# Fitting a minibinder to a DUF3305 protein

An arginine stands out on the strands of this site, a positive charge among small and greasy side chains, with proline-rich loops nearby. The target is a DUF3305 domain-containing protein from Pseudomonadota, and its partner is a 63-residue minibinder. Every structure and effect described here comes from computational prediction rather than measurement.

Target sequence: MQHPSFTAAVLMQWTRLNDRWQSEKWEAVGVTGDEGAPPPPTLPGPVLLHQDHASARWLHPGYALTLYRDEAEGYYLNLSAPQPFVFVTWRLEDGMARPTSLTLSYNEAARMMDAGEQVDGVPMPEPWRASLAAFVALHYRPETKRNRARPPSFKGARRDEP

Starting binder: QRNGFPLTAEEFKNALKQLRRMARKADPDAVRQILRILQDELETVDLSDEDRAEFEYFIRKYL

In silico complex, binder last:
């Protein structure tokens, strides 16, 4: 049984706003990364790619993302959307937006938004989409109820276990 | 820029410059990740011969 994992980099963008109530905006604008690459043991810190008076772009490498069976419905829903996303949760720390976690689950992203977190959706890399589709095909079983079977453990493992 | 993750030529060059600094102190896995990102972008970026040679040096050393 495999739990696909990715080591990702997040592109964060700062934009100056001409707005009385909000002088700036931070947002996640892109994600890339490799399946199976080991994450660094500590986050290496952001890399400034571009900065002028109107905007800045920061690359945040080293973020681990692992697929879990109990999120398979959320993965299925994401894949069913016209544009599958990577959901990036971030927080403002010392005046900079820092990614804190990534998920491919619509359900997990919704829970984080309900908890008050800042969550941005960015286009899913095509190789990740293929891997996610394979994981969903293996672990998401929407027709289980038609068999009248009651295997509670059939729904998958805990989030932090393979 | 919500749709893309292609870097501009300026951004590629800035990442490469940062990579020089990181190579002395960064975790090798972080250096490799940045190099793979740059490698994926190489087809869309016009680099000088000097910058291309330096990028290829880093590829041989770390990947």
């Amino acid at each position: 049984m495999q739990h696909p994992s990715f080591t990702a980099a997040v592109l964060m963008q700062w934009t100056r706003l001409n707005d009385r109530w909000q002088s700036e905006k931070w947002e996640a604008v892109g994600v890339t990364g490799d399946e199976g690459a080991p994450p660094p043991p500590t986050l290496p810190g952001p890399v400034l790619l571009h900065q002028d008076h109107a905007s800045a772009r920061w690359l945040h490498p080293g973020y681990a993302l692992t697929l879990y069976r109990d999120e398979a419905e959320g993965y299925y829903l994401n894949l069913s959307a016209p544009q599958p996303f990577v959901f990036v949760t971030w927080r403002l720390e010392d005046g900079m937006a820092r990614p804190t976690s990534l998920t491919l689950s619509y359900n997990e992203a919704a829970r984080m938004m309900d908890a008050g977190e800042q969550v941005d959706g960015v286009p899913m890399p095509e190789p990740w989409r293929a891997s996610l589709a394979a994981f969903v095909a293996l672990h998401y079983r929407p027709e289980t109820k038609r068999n009248r079977a009651r295997p509670p453990s059939f729904k998958g493992a805990r989030r932090d276990e393979p | 820029q919500r749709n893309g993750f292609p870097l501009t030529a300026e951004e590629f060059k800035n990442a490469l410059k940062q990579l020089r600094r990181m190579a002395r102190k960064a975790d090798p896995d972080a250096v490799r990740q940045i190099l793979r990102i740059l490698q994926d972008e190489l087809e869309t970026v016009d680099l000088s011969d000097e910058d291309r040679a330096e990028f290829e040096y880093f590829i041989r050393k770390y990947l």

Each round mutates the baseline, the best design so far. Mutated residues always belong to the binder, and the residues they contact belong to the target.

## Round 1

Problem: Gln1 to His, Gln33 to Phe and Ile37 to His. Gln1 has no steady partner. In helix 2, Gln33 hydrogen-bonds to the target backbone at Thr7, Ala8 and Gly62, and Ile37 rests on Thr32. Would this variant bind better or worse than the baseline?

Solution: Worse, by prediction. No reliable binding arrangement emerges. Phenylalanine cannot make glutamine's hydrogen bonds, and both new rings in helix 2 may crowd the target.

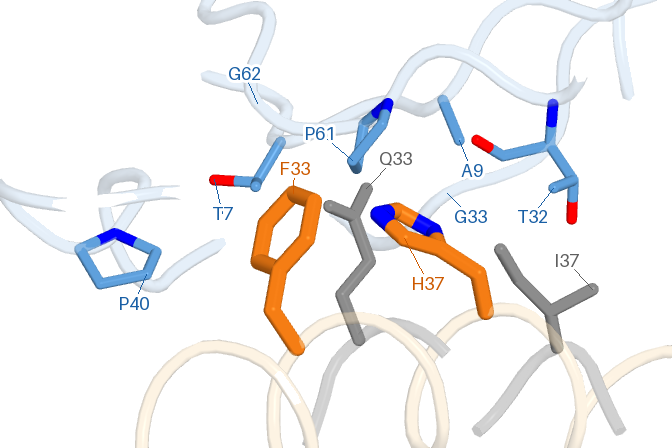
Gln33 to Phe and Ile37 to His near target Thr7, Thr32 and Pro61, with old side chains gray, new ones orange and target residues blue. Throughout, dashed lines are the polar contacts of just the one model drawn; some don't hold up in repeat predictions, and the text doesn't count them.

## Round 2

Problem: Gln1 to Leu, Gln18 to Leu and Asp27 to Asn. Gln1 is unengaged, Gln18 in helix 1 lies against Val47, and loop residue Asp27 meets Pro40. Is the binder improved?

Solution: It appears not; predicted binding worsens greatly. The binder's placement becomes uncertain. Leucine suits valine chemically, but its branched shape may not fit here.

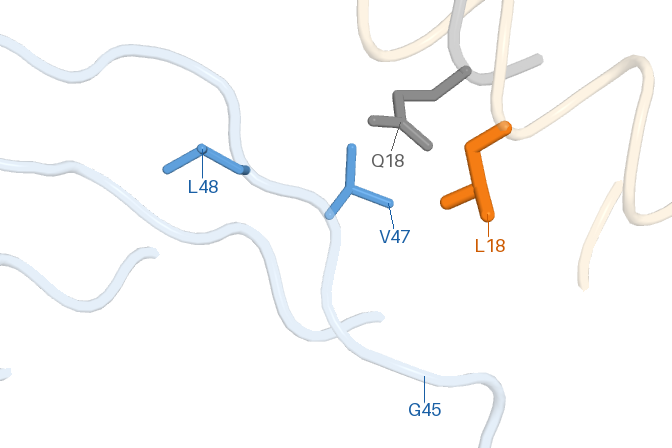
Gln18 to Leu beside target Gly45, Val47 and Leu48.

## Round 3

Problem: Arg2 to Glu and Asp29 to Ala. Arg2, in the N-terminal loop, grazes Val29 and Pro123, while Asp29 in helix 2 skims Pro38 through Pro40. Is this variant predicted to improve on the baseline?

Solution: No, it is roughly equal and is set aside. Glu2 brushes Pro125 and Glu126, and Ala29 settles on Pro40. Neither original side chain seems to contribute much.

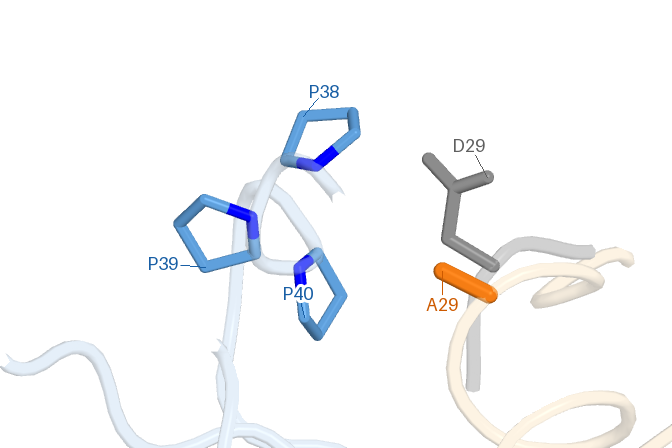
Asp29 to Ala beside target Pro38, Pro39 and Pro40.

## Round 4

Problem: Met22 to Trp and Arg36 to Tyr. Met22 in helix 1 lightly contacts Pro44 and Val47; Arg36 in helix 2 forms a salt bridge with Asp34. Is the effect on affinity enhancing, neutral or detrimental?

Solution: Predicted to be detrimental. The modelled complex is unreliable. Tyrosine gives up the charge pairing, and tryptophan may be too broad for the space beside Pro44.

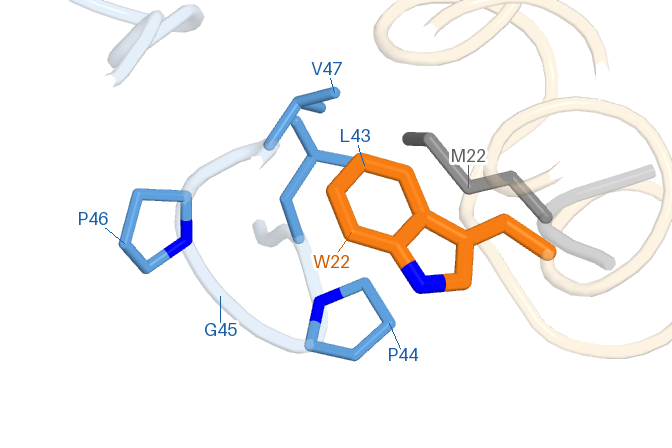
Met22 to Trp beside target Pro44, Gly45 and Val47.

## Round 5

Problem: Asn3 to Met and Asp27 to Phe. Both sit in loops, Asn3 just reaching Pro123 and Asp27 leaning on Pro40. What happens to binding?

Solution: Predicted binding deteriorates, and no clear pose remains. Aromatic rings often stack well on proline, but Asp27 may help shape the turn between the binder's helices, which would also fit round 2.

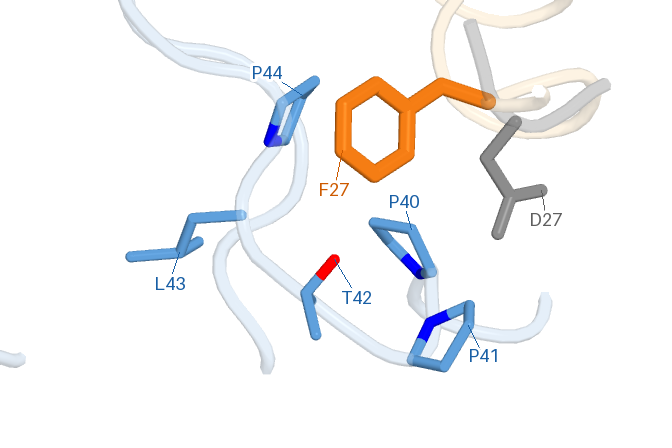
Asp27 to Phe beside target Pro40, Pro41 and Pro44.

## Round 6

Problem: Asn3 to Tyr, Gln18 to Ala and Gln39 to Arg. Asn3 grazes Pro123, Gln18 rests on Val47, and Gln39 in helix 2 has no lasting partner. Predict the effect on complex formation.

Solution: It is predicted to be favored, and this variant becomes the baseline. Ala18 keeps the Val47 contact, perhaps letting helix 1 sit closer. Tyr3 and Arg39 make no steady contacts here, so the interface does not clearly explain the gain.

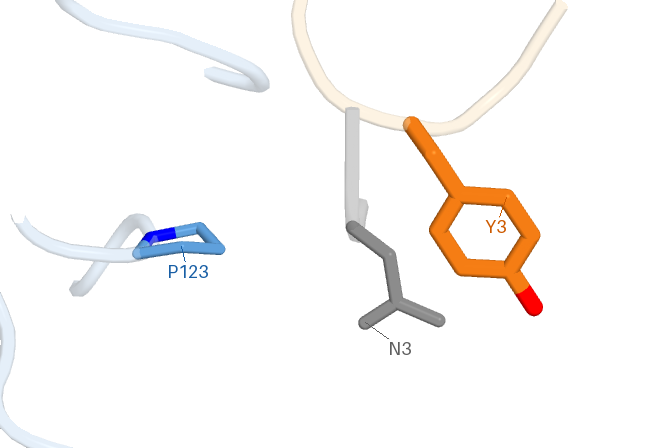
Asn3 to Tyr near target Pro123.

## Round 7

Problem: Arg36 to Asp and Ile37 to Asn. Arg36 pairs with Asp34, and Ile37 covers Thr32 and Leu59. Would this variant bind better or worse than the baseline?

Solution: Far worse, by prediction, with no dependable pose. Aspartate probably turns an attraction into a repulsion, while asparagine brings a polar amide to a largely nonpolar patch.

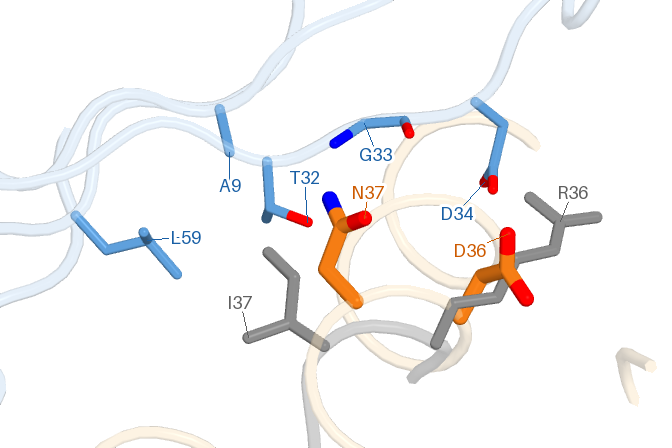
Ile37 to Asn and Arg36 to Asp near target Thr32, Asp34 and Leu59.

## Round 8

Problem: Phe5 to Leu, Leu7 to Trp and Glu11 to Trp. Loop residue Phe5 covers Leu11, Gly30 through Thr32, and Leu59. Leu7 skims Leu49 and Arg57. Glu11 in helix 1 touches Leu49 and His50 and forms a salt bridge with Arg57. Do these mutations improve the binder?

Solution: It appears not; predicted binding falls sharply. The binder cannot be placed with confidence. Losing the salt bridge while adding two large rings is a plausible cause.

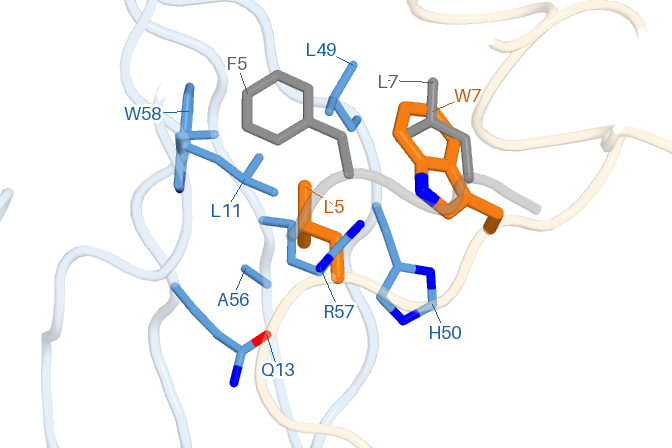
Phe5 to Leu and Leu7 to Trp near target Leu11, Leu49 and Arg57.

## Round 9

Problem: Ala18 to Met, Asp29 to Glu and Gln33 to Tyr. Ala18 meets Val47, Asp29 grazes Pro38 and Pro39, and Gln33 hydrogen-bonds to the target backbone and touches Thr7 and Pro61. Is an improvement predicted?

Solution: No, a step backward. The docking is uncertain. Every mutation adds bulk, and rounds 1 and 2 also hint at limited room around binder positions 33 and 18.

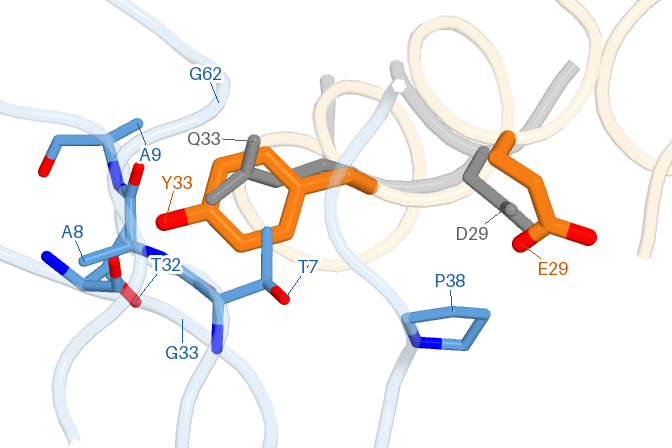
Gln33 to Tyr and Asp29 to Glu near target Thr7, Pro38 and Gly62.

## Round 10

Problem: Asn14 to Thr and Ile37 to Val. Asn14 in helix 1 hydrogen-bonds to the backbone of Leu49; Ile37 lies on Thr32 and Leu59. Classify the effect on affinity: enhancing, neutral or detrimental?

Solution: Predicted to be enhancing, so both mutations are kept. Thr14 trades the hydrogen bond for packing against Leu49, and Val37 retains isoleucine's partners. The binder's Gln33 loses its bonds to the target backbone and meets Pro40 and Pro44, while its Asp29 reaches Pro41. Compact side chains may let the helices reseat.

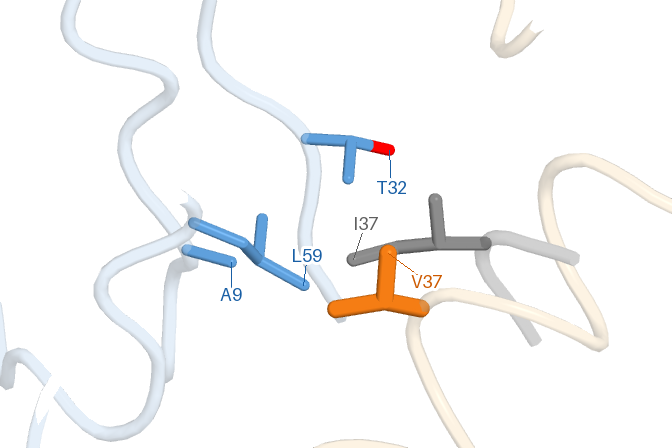
Ile37 to Val beside target Ala9, Thr32 and Leu59.

## Round 11

Problem: Tyr3 to Leu and Leu7 to Tyr. Tyr3 now rests against Glu126, and Leu7 lightly touches Leu49 and Arg57. How does binding respond?

Solution: Predicted binding deteriorates severely, leaving no trustworthy pose. Leucine lacks tyrosine's flat face, and a ring at position 7 may crowd the loop, as suspected in round 8.

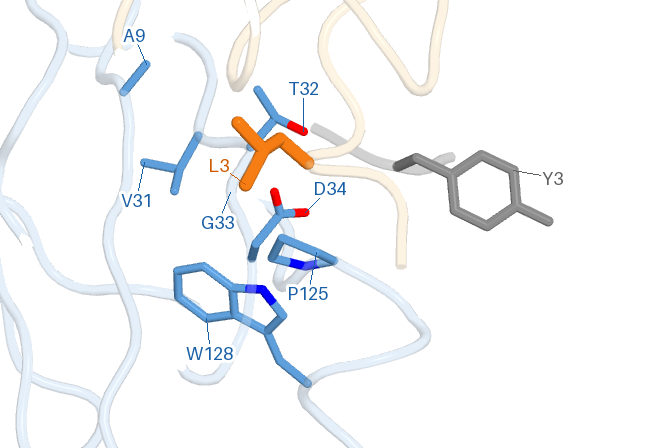
Tyr3 to Leu near target Val31, Pro125 and Trp128.

## Round 12

Problem: Arg2 to Pro and Gln33 to Ala. Arg2 has no steady contact; Gln33 lies against Pro40, Pro44, Pro61 and Gly62. Predict the effect on complex formation.

Solution: It is predicted to be favored, giving a new baseline. Pro2 stays unengaged but may stiffen the loop. Ala33 only brushes Pro44, Pro61 and Gly62, yet the binder's Asp29 gains Pro40 and its Arg36 regains the salt bridge with target Asp34. Less bulk may allow a closer approach.

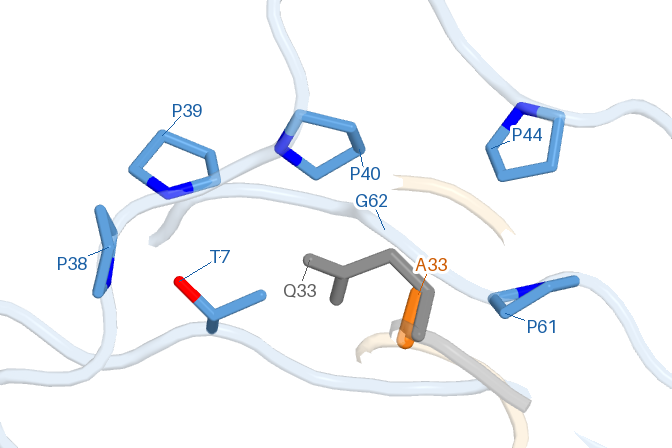
Gln33 to Ala near target Pro40, Pro44, Pro61 and Gly62.

## Round 13

Problem: Phe5 to Ile, Met22 to Arg and Glu43 to Asp. Phe5 spans Leu11, Gly30 through Thr32, and Leu59. Met22 grazes Pro44, and Glu43 in helix 2 is unengaged. Would this variant bind better or worse than the baseline?

Solution: Better, by prediction, and all three carry forward. Ile5 exchanges Leu59 for Ala9 on the target's strands, Arg22 hydrogen-bonds to the Pro44 backbone, and Asp43 remains free. The binder's Ile34 also reaches Val47. Arginine's long, slender donor plausibly suits this loop's carbonyls, though no mutation is tested alone.

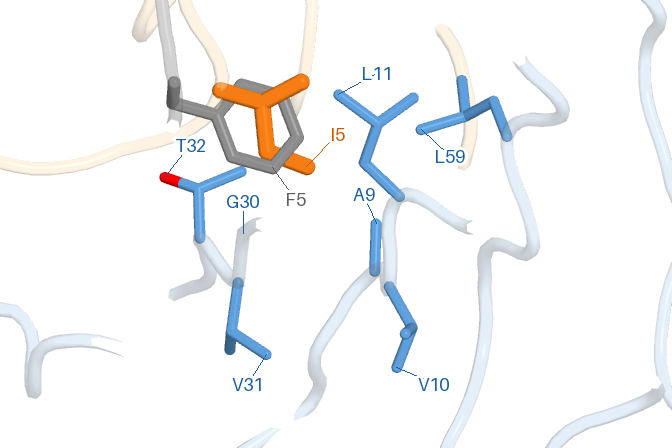
Phe5 to Ile over target Ala9, Leu11, Val31 and Thr32.

## Round 14

Problem: Ala30 to Gly, Ile34 to Val and Arg39 to Asn, all in helix 2. Ala30 touches Pro44, Ile34 touches Val47, and Arg39 now forms a salt bridge with Asp34. Is the binder improved?

Solution: It appears so in the prediction, and the baseline advances. Gly30 and Val34 make only light contacts, and Asn39 loses the bridge. However, the binder's Arg22 now lies against Pro44 and also bonds to the Gly45 backbone, while its Tyr3 gains Met124. Trimming helix 2 may help these neighbors settle.

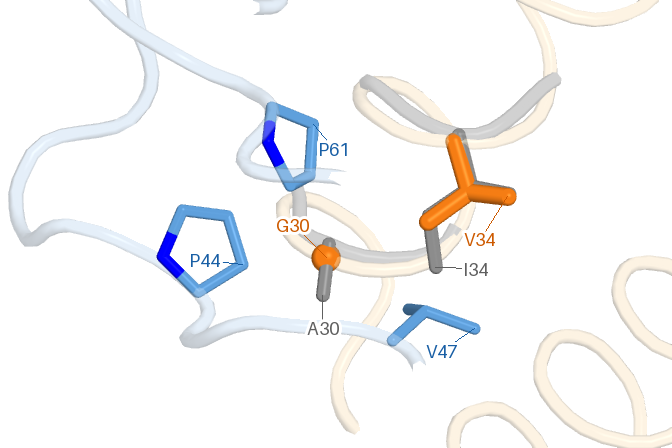
Ile34 to Val and Ala30 to Gly near target Pro44, Val47 and Pro61.

## Round 15

Problem: Tyr3 to Arg and Arg22 to Glu. Tyr3 lies along Pro123 through Pro127, and Arg22 hydrogen-bonds to the backbone of Pro44 and Gly45. Is this variant predicted to surpass the baseline?

Solution: No, it is a large step backward, with its placement unresolved. Glutamate cannot donate those hydrogen bonds, and arginine probably matches the prolines less well than tyrosine does.

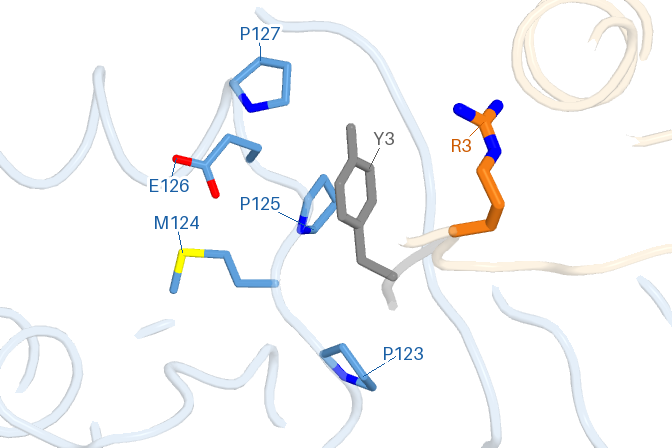
Tyr3 to Arg beside target Pro123 through Pro127.

## Round 16

Problem: Gly4 to Leu and Ala15 to Asp. Loop residue Gly4 skims Gly30 through Thr32, and Ala15 in helix 1 grazes Leu49. Is the effect on affinity enhancing, neutral or detrimental?

Solution: Predicted to be strongly detrimental. No convincing complex forms. The loop may need glycine's flexibility, and aspartate would put a charge beside a greasy leucine.

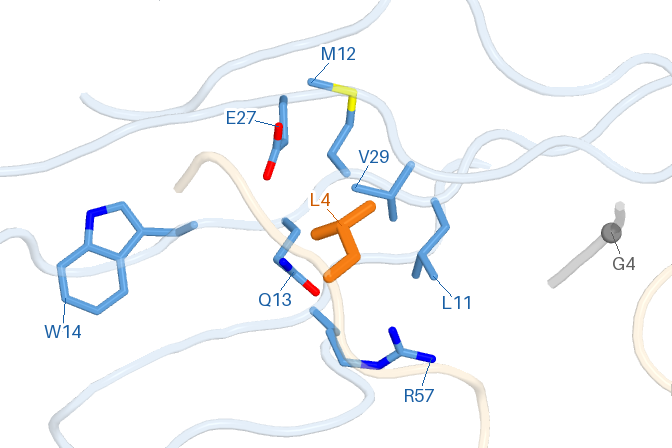
Gly4 to Leu near target Leu11, Val29 and Arg57.

## Round 17

Problem: Tyr3 to Trp and Glu11 to His. Tyr3 contacts Pro123 through Pro127; Glu11 touches Leu49 and His50 and pairs with Arg57. What happens to binding?

Solution: Predicted binding drops steeply, and the pose is in doubt. Histidine offers Arg57 no negative charge, and tryptophan, although aromatic, may be too large for tyrosine's place.

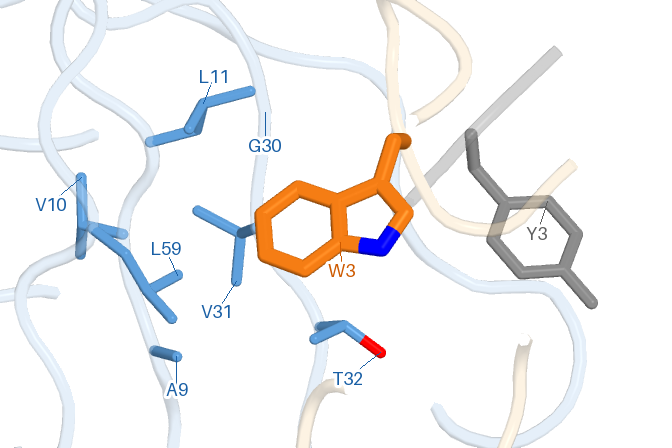
Tyr3 to Trp, with target Ala9, Leu11, Val31 and Leu59 drawn.

## Round 18

Problem: Asp29 to Trp, Val34 to Phe and Arg36 to Leu. Asp29 rests on Pro41, Val34 brushes Val47 and Pro61, and Arg36 now lies against Ala37. Predict the effect on complex formation.

Solution: It is predicted to be strongly disfavored. Trp29 spreads over Pro38 through Pro41, Phe34 presses on Val47, Leu59 and Pro61, and Leu36 grazes Asp34 and Ala37. Meanwhile the binder's Tyr3 loses Pro123 and Met124, and its Ile5 loses Val10. Local bulk seems to lever the N-terminal loop away.

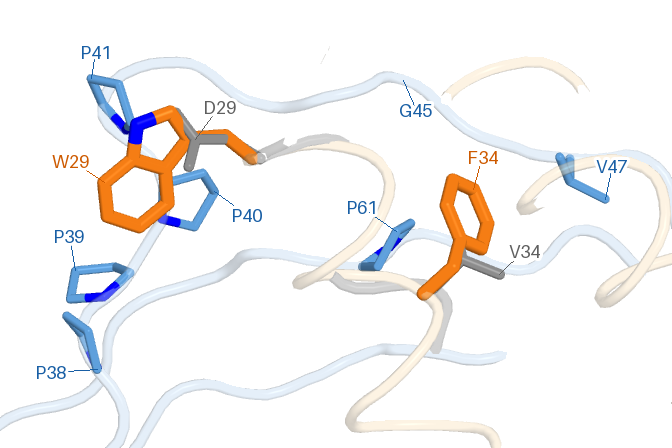
Asp29 to Trp and Val34 to Phe near target Pro38 through Pro41, Val47 and Pro61.

## What the target wants

The best design is that of round 14. It carries the mutations of rounds 6, 10, 12, 13 and 14 and is predicted to bind far better than the start, with a confidently modelled interface.

Final binder: QPYGIPLTAEEFKTALKALRRRARKADPDGVRAVLRVLNDELDTVDLSDEDRAEFEYFIRKYL

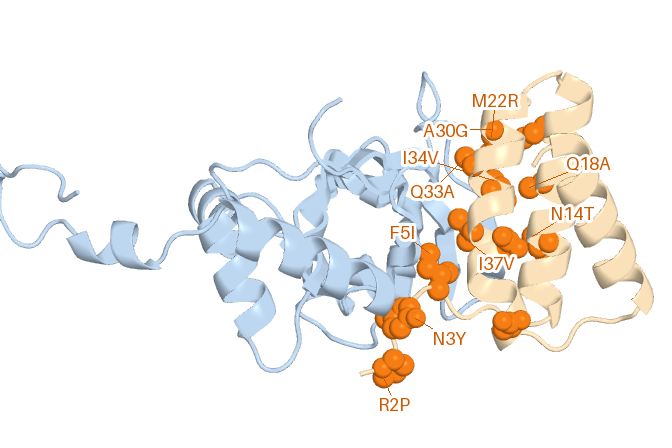
The final complex, with the target pale blue, the binder pale orange and side chains that differ from the start as orange spheres.

Because the mutations come in groups, individual preferences are inferences. In the binder's N-terminal loop, the predictions favor tyrosine at 3 along target Pro123 through Pro127, glycine at 4, and isoleucine at 5 on the strands around target Leu11 and Val31.

In helix 1, they favor glutamate at 11 for target Arg57, compact threonine at 14 and alanine at 18 against target Leu49 and Val47, and arginine at 22 for the target backbone at Pro44 and Gly45.

In helix 2, they favor small residues at 30, 33 and 34, and valine at 37 over target Thr32 and Leu59. The binder's unmutated Asp40 and Glu41 hydrogen-bond to target Thr32, although Asp40 sits near the like charge of target Asp34.

The predictions discourage large rings at binder positions 7, 22, 33 and 34, polar residues at 37, and removal of the charge at 11. Overall, they favor a close, low-profile fit held by a few well-placed polar contacts.